The target is a TRAM domain-containing protein from Actinomycetota.

Target sequence: MGGASMIGLMGRVTGTVGPGLVGEVIVRVRGGAEHFLAHPVDGTGRIEPGTVVTVVEYMPPRTVYVTAAYGR

Starting binder sequence: SEKELLRIAKRAKNFLKNDKADFSKDFVKLVDKAVEENLTSEEFEKEWLKFLEKYPDPKITKTPTFKQIVIFFQQIYEAIVDIENQ

Co-folded model of the target and the binder:
Amino acid sequence: MGGASMIGLMGRVTGTVGPGLVGEVIVRVRGGAEHFLAHPVDGTGRIEPGTVVTVVEYMPPRTVYVTAAYGR
Amino acid sequence: SEKELLRIAKRAKNFLKNDKADFSKDFVKLVDKAVEENLTSEEFEKEWLKFLEKYPDPKITKTPTFKQIVIFFQQIYEAIVDIENQ
């Protein structure tokens, strides 16, 4: 039930995110930073550890879909 | 580059130009503020968090338009960071 407010929160990749991979991100949520399993949104390539990302979709309890800017 | 920031901002506003939802109009105002006031990435993120607090309803946040707004936010954020790193 918690986590409906995950959309739009920023995080940092701690385990490589990419197609066919299950990555890891840290996202700052109420009361502190929490770890989530992370998948890229469609069309996103590999996102290396240290990269700042934003949560686009949340699949409770601990999985997010993230984007990094690559349209520059 | 400032040109890339302006390009992304224009694309976001064009995407939302016919959208009458309050959250879409508020995001356009946020984009305008970021450009007109030369917000730092920290300031832009603070304003973004305020925007998110205003629109917590899943009926809004799960819409395709809101998803695209989140993507525009990230693109603008990184464009600002790139300017800061010049």
């Amino acid at each position: 039930m918690g986590g409906a407010s995950m959309i739009g929160l920023m995080g940092r990749v701690t385990g490589t995110v990419g197609p066919g991979l299950v990555g890891e991100v840290i996202v700052r949520v109420r009361g502190g930073a929490e770890h989530f399993l992370a998948h890229p949104v469609d069309g996103t390539g590999r996102i290396e550890p240290g990269t700042v990302v934003t949560v686009v979709e949340y699949m409770p309890p601990r999985t997010v879909y993230v984007t990094a800017a690559y349209g520059r | 580059s400032e040109k890339e920031l302006l390009r992304i901002a224009k694309r976001a506003k064009n995407f939302l130009k016919n959208d009458k939802a309050d959250f879409s109009k508020d995001f356009v105002k946020l984009v305008d503020k970021a450009v007109e006031e030369n917000l730092t990435s920290e300031e832009f993120e603070k304003e973004w968090l305020k925007f998110l607090e205003k629109y917590p309803d899943p009926k809004i946040t799960k819409t395709p338009t809101f998803k695209q707004i989140v993507i525009f936010f990230q693109q603008i954020y990184e464009a600002i960071v790139d300017i800061e790193n010049q």

Every structure here is computed, and every verdict on binding comes from a prediction about the interface, not from a measurement.

## Lysine at position 77

What happens when the first candidate changes the binder's tyrosine 77 to lysine? The modelled interaction gets weaker. Tyr77, on the binder's fifth helix, rests against Met10 in a strand of the target, and lysine still reaches that residue. A slim, charged chain is probably a poorer partner for methionine than a broad aromatic ring. The starting design remains the reference, the best so far and the base for the next candidate.

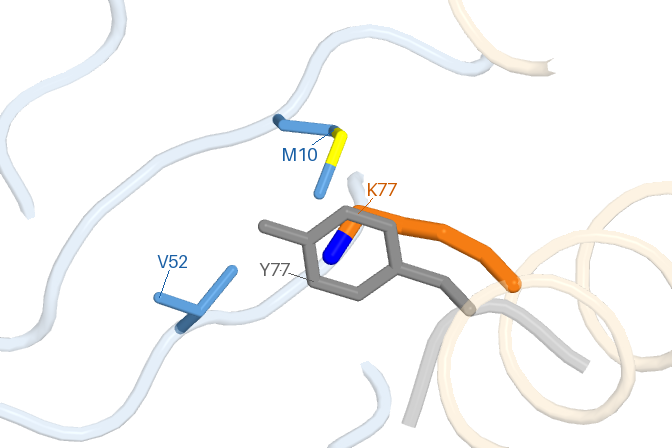
Tyrosine 77 to lysine beside target Met10 and Val52, with the old side chain in gray, the new one in orange and target residues in blue. These views use one predicted model apiece and draw its polar contacts as dashes; the discussion ignores those that don't recur across predictions.

## Aspartate at position 56

How does the binder respond to changing proline 56 to aspartate? With a predicted gain. Pro56 sits in a binder loop and has no lasting contact with the target, while Asp56 just grazes the target's Ala4 and Ser5. So light a touch hardly explains the result, and releasing the loop from proline's rigid backbone may matter more. This candidate becomes the reference.

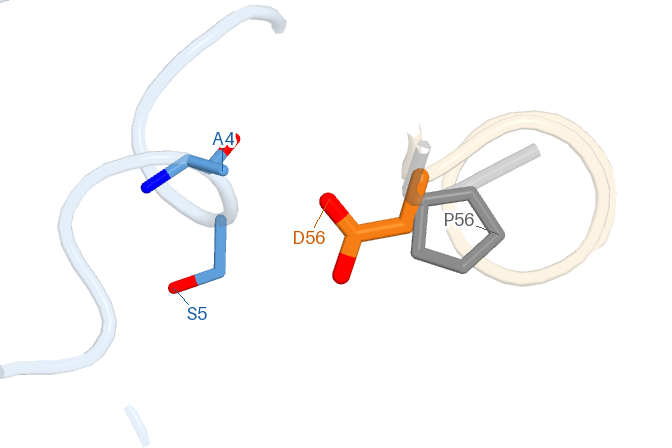
Proline 56 to aspartate, with target Ala4 and Ser5.

## Glutamate at position 56

Does it matter if aspartate 56 goes to glutamate? The modelled interaction stays about level. The longer acid brushes only the target's Ser5, where aspartate also brushes Ala4. Elsewhere, a salt bridge between binder Glu45 and target Arg28 disappears at no evident cost. The exact length of this side chain seems unimportant, and Asp56 stays.

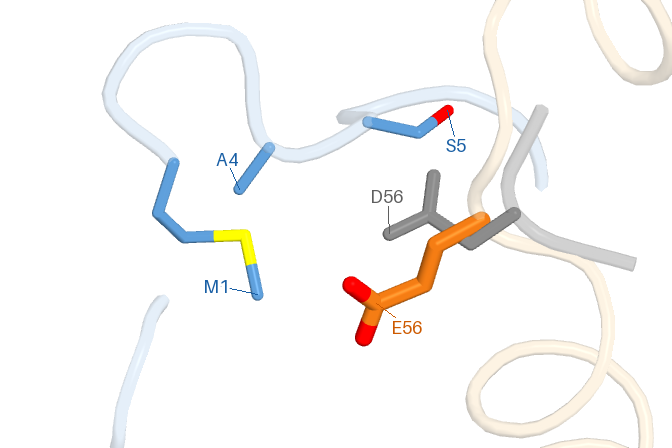
Aspartate 56 to glutamate, with target Met1, Ala4 and Ser5.

## Methionine at position 77

What about changing tyrosine 77 to methionine? This brings a predicted loss. Met77 lies against the target's Met10, as tyrosine does, and unlike lysine it carries no charge. Since both flexible chains fall short, the likely advantage of tyrosine is its flat, rigid ring, a surface that methionine sulfur often favors. The reference keeps Tyr77.

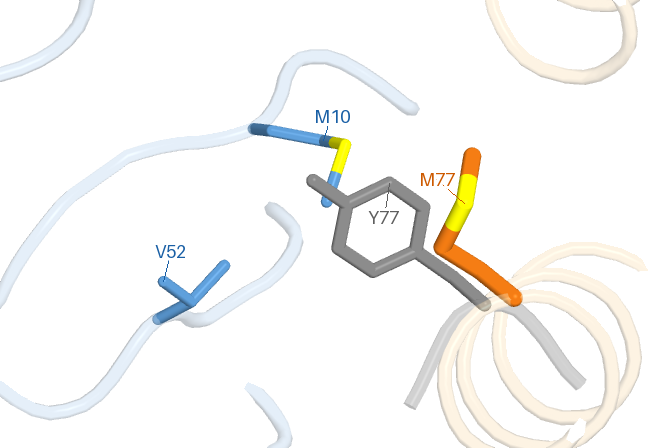
Tyrosine 77 to methionine, with target Met10 and Val52.

## Phenylalanine at position 52

What comes of changing leucine 52 to phenylalanine? The modelled interaction gets much weaker. Leu52, on the third helix, sits against the target's Gly8. With phenylalanine, the prediction cannot place the binder reliably, so there are no new contacts to interpret. Glycine has no side chain and lets a partner come right up to the backbone, and a ring may be too bulky for that close fit. Leu52 stays.

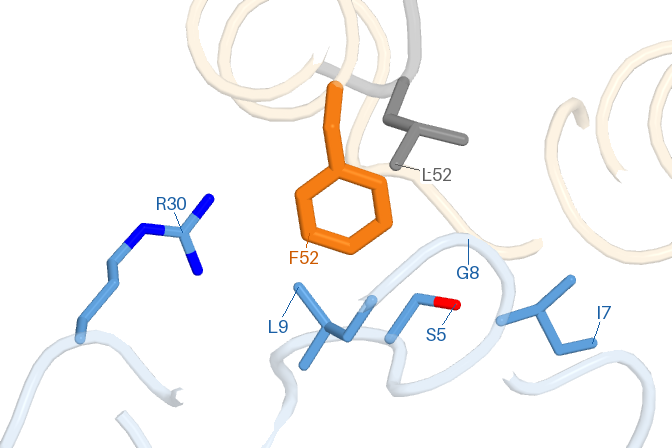
Leucine 52 to phenylalanine, with target Ser5, Ile7, Gly8, Leu9 and Arg30.

## Leucine at position 74

How does glutamine 74 to leucine fare? The modelled interaction gets stronger. Gln74, on the fifth helix, hydrogen bonds to the target's Thr54 and the backbone of Val52, and lies against Val53, Thr67 and Ala68. Leucine gives up both bonds and nestles among Met10, Val53, Thr54, Ala68 and Ala69.

That patch is largely nonpolar, so covering it with a hydrocarbon side chain plausibly outweighs the lost bonds. The surroundings shift too: binder Gln75 now meets target Ala69 and hydrogen bonds to its backbone, while binder Trp48, Val70 and Phe73 lose some packing. Leu74 joins Asp56 in the reference.

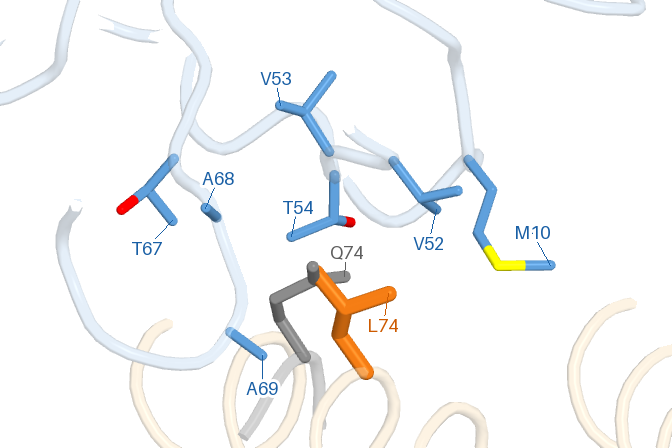
Glutamine 74 to leucine, with target Met10, Val52, Val53, Thr54, Thr67, Ala68 and Ala69.

## Methionine at position 74

And if leucine 74 goes to methionine? The predicted loss is large. Methionine covers much the same patch, adding the target's Val52 and dropping Ala68. Binder Ile71 also parts from target Thr67, while binder Trp48 regains its packing against Gly8. These small shifts do not account for the size of the loss, though a compact, branched side chain may fill the site better than a long, flexible one. Leu74 is retained.

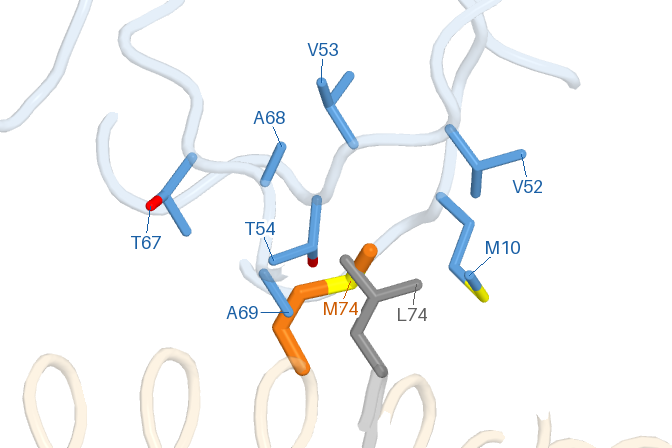
Leucine 74 to methionine, with target Met10, Val52, Val53, Thr54, Thr67, Ala68 and Ala69.

## Positions 4, 53 and 61

What is the joint effect of glutamate 4 to asparagine, glutamate 53 to aspartate and threonine 61 to aspartate? Predicted binding is essentially unchanged. On the first helix, Glu4 hydrogen bonds to the target's Tyr70, which Asn4 only skims. Position 53 stays clear of the target either way. On the fourth helix, Asp61 keeps threonine's contact with target Ile7 and adds a hydrogen bond to Ser5. The lost and gained bonds may cancel, or neither may matter much. None of these substitutions is kept.

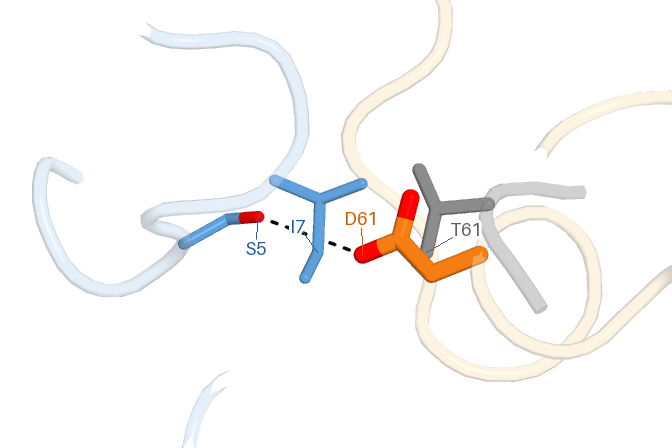
Threonine 61 to aspartate, with target Ser5 and Ile7.

## Positions 45, 71 and 77

Where do glutamate 45 to glutamine, isoleucine 71 to methionine and tyrosine 77 to alanine lead? To a far weaker modelled interaction. In the reference, Glu45 and Tyr77 both touch the target's Met10, and Ile71 leans on Thr67. The candidate has no dependable binding arrangement to compare with this. Removing the tyrosine ring is a reasonable suspect, given the earlier results at position 77, but the three effects cannot be separated. The reference stands.

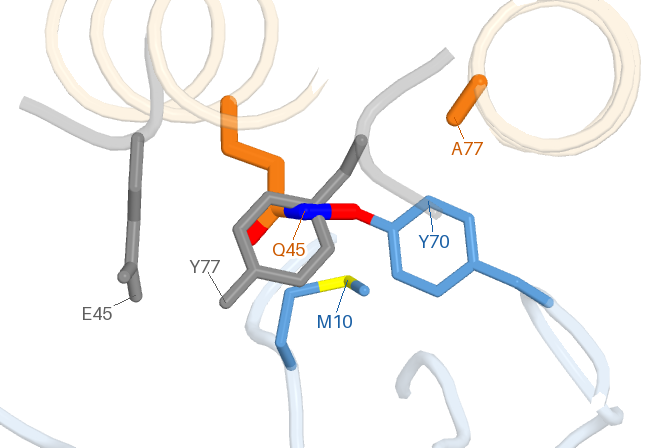
Glutamate 45 to glutamine and tyrosine 77 to alanine, with target Met10 and Tyr70.

## Positions 73, 75 and 78

What if phenylalanine 73 goes to leucine, glutamine 75 to histidine and glutamate 78 to alanine? Predicted binding drops sharply. Leu73 lacks phenylalanine's contact with the target's Met10. His75 still meets Ala69 but loses the hydrogen bond to its backbone and the contact with Tyr70, and Ala78 scarcely reaches Ala69, which glutamate lies against.

Binder Leu74 also slips off Met10, while Trp48 and Leu52 on the third helix pick up contacts along target residues 8 to 10. The fifth helix appears to loosen its hold, although no one substitution can be blamed. All three are set aside.

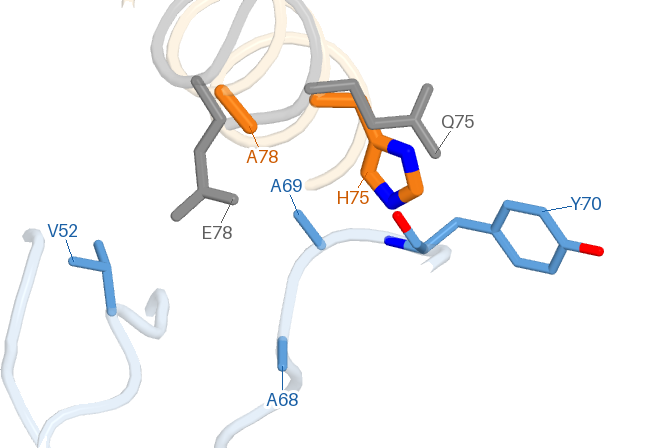
Glutamine 75 to histidine and glutamate 78 to alanine, with target Val52, Ala68, Ala69 and Tyr70.

## Positions 61, 76 and 78

What do threonine 61 to histidine, isoleucine 76 to valine and glutamate 78 to methionine do together? They give a predicted gain. His61 rests against the target's Ile7, as threonine does, and position 76 does not engage the target in either form. Met78 keeps the contact with Ala69 and extends to Val52. Trading a charge for a nonpolar chain beside those two residues is an appealing explanation, but it is not tested alone. All three substitutions enter the reference.

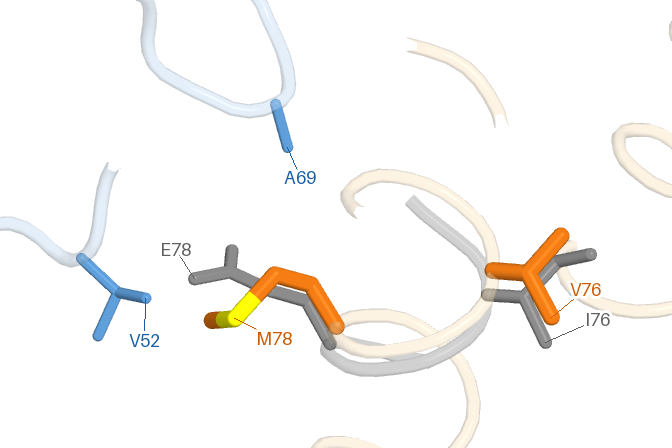
Glutamate 78 to methionine and isoleucine 76 to valine, with target Val52 and Ala69.

## Alanine at position 4

Does glutamate 4 to alanine make a difference? Hardly any, by the prediction. In the current reference Glu4 only grazes the target's Tyr70, and alanine loses that touch. The hydrogen bond from binder Gln75 to the backbone of target Ala69 goes as well, suggesting that neither interaction carries much weight. Glu4 stays.

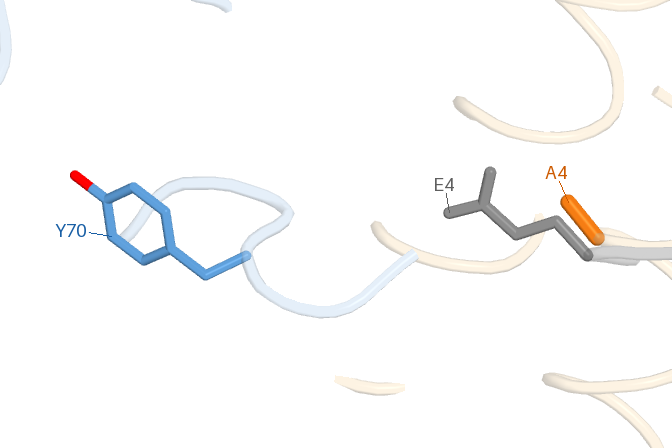
Glutamate 4 to alanine, with target Tyr70.

## Lysine at position 73

What follows from changing phenylalanine 73 to lysine? The modelled interaction holds roughly steady. Phe73 sits against the target's Met10, which lysine meets only lightly. Binder Glu45 also loses contact with Met10, and binder Met78 with Ala69. Although Phe73 and Tyr77 share a target partner, the ring at 73 appears much more dispensable. With nothing gained, the reference is unchanged.

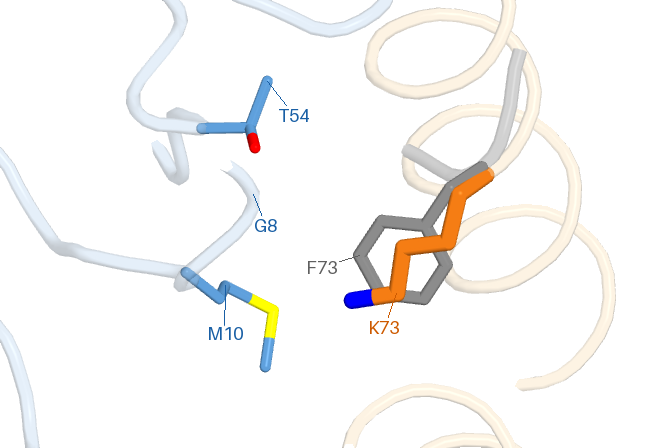
Phenylalanine 73 to lysine, with target Gly8, Met10 and Thr54.

## Positions 73, 74 and 75

How does a candidate do with phenylalanine 73 to asparagine, leucine 74 to isoleucine and glutamine 75 to valine? It comes out about even in predicted binding. Asn73 just brushes the target's Gly8 and Met10. Val75 stays against Ala69 without the hydrogen bond or the Tyr70 contact, and binder Ile71 leaves Thr67.

Ile74, however, reaches the same residues as leucine does in this reference: Met10, Val52, Val53, Thr54, Ala68 and Ala69. That fits the idea that a branched, nonpolar side chain here anchors the helix while its neighbors can vary. The substitutions are not carried forward.

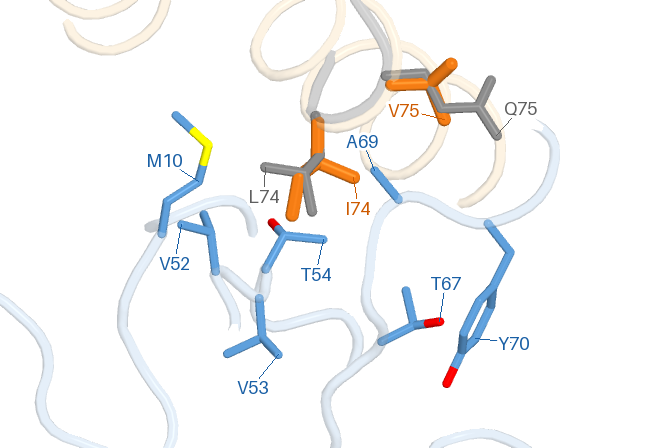
Leucine 74 to isoleucine and glutamine 75 to valine, with target Met10, Val52, Val53, Thr54, Thr67, Ala69 and Tyr70.

## Tyrosine at position 52

What is the effect of leucine 52 to tyrosine? A large predicted loss. Where leucine touches only the target's Gly8, tyrosine spreads across Ile7, Gly8 and Leu9 and hydrogen bonds to the backbone of Ser5 and Ile7. Binder Met78 and Ala79 also gain contacts with target Tyr70.

The added contacts do not explain the outcome. Since phenylalanine also fares badly, a ring here may force the two proteins into a less favorable fit. The reference keeps Leu52.

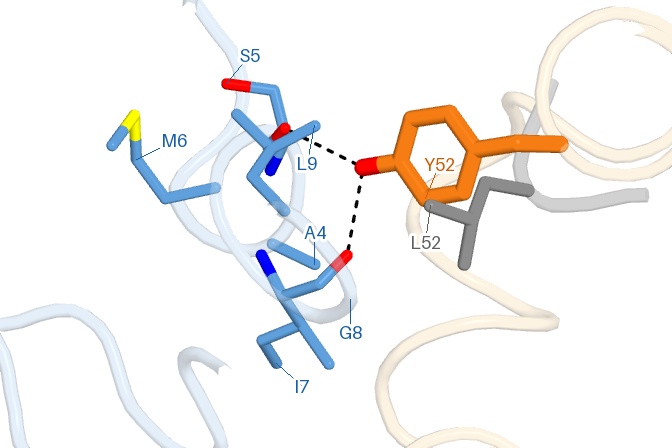
Leucine 52 to tyrosine, with target Ala4, Ser5, Met6, Ile7, Gly8 and Leu9.

## Lysine at position 56

What happens when aspartate 56 goes to lysine? The modelled interaction shows no real change. A faint contact with the target's Ser5 gives way to an equally faint one with Ala4. Aspartate, glutamate and lysine all perform similarly, so the earlier gain probably comes from replacing proline and not from adding negative charge. Asp56 remains.

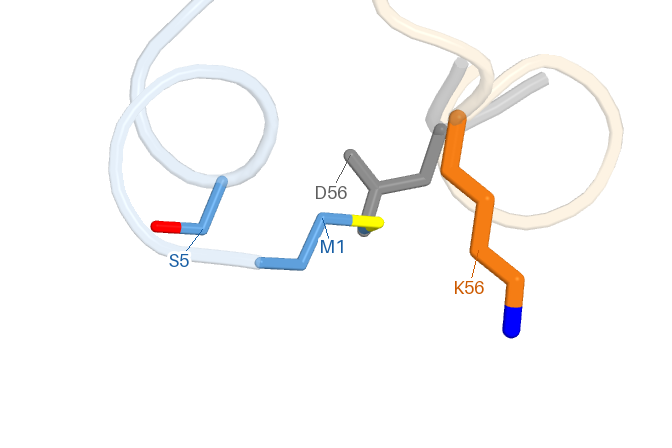
Aspartate 56 to lysine, with target Met1 and Ser5.

## What this target wants

The best design overall carries proline 56 to aspartate, threonine 61 to histidine, glutamine 74 to leucine, isoleucine 76 to valine and glutamate 78 to methionine. Its modelled interaction is far stronger than the starting design's, and its interface is predicted with confidence.

Final binder sequence: SEKELLRIAKRAKNFLKNDKADFSKDFVKLVDKAVEENLTSEEFEKEWLKFLEKYDDPKIHKTPTFKQIVIFFLQVYMAIVDIENQ

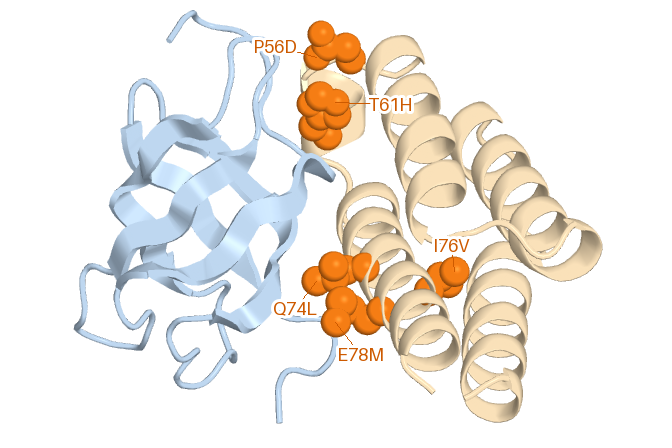
The whole final complex, with the target in pale blue, the binder in pale orange and the side chains that differ from the start as orange spheres.

The predictions favor a binder whose fifth helix covers the target's largely nonpolar surface at Met10, Val52 to Thr54, Ala68 and Ala69. At its center, binder position 74 does best with a branched hydrocarbon: leucine, or possibly isoleucine, which is seen only alongside other substitutions. Position 77 prefers tyrosine against Met10, and position 52 prefers leucine against Gly8. Methionine at 78 and histidine at 61 belong to a favorable combination, though their separate contributions are unknown.

Around this core, the model has binder Trp48 hydrogen bonding to the backbone of target Gly8, and binder Lys67 and Glu45 forming salt bridges with target Glu57 and Arg28. None of these binder residues is substituted on its own. Positions 4 and 73 look tolerant, and loop position 56 accepts either charge.

The predictions argue against aromatic rings at 52, methionine or a return to glutamine at 74, lysine or methionine at 77, and proline at 56. On this target, they favor side chains that fit the nonpolar surface over those that merely add contacts or hydrogen bonds.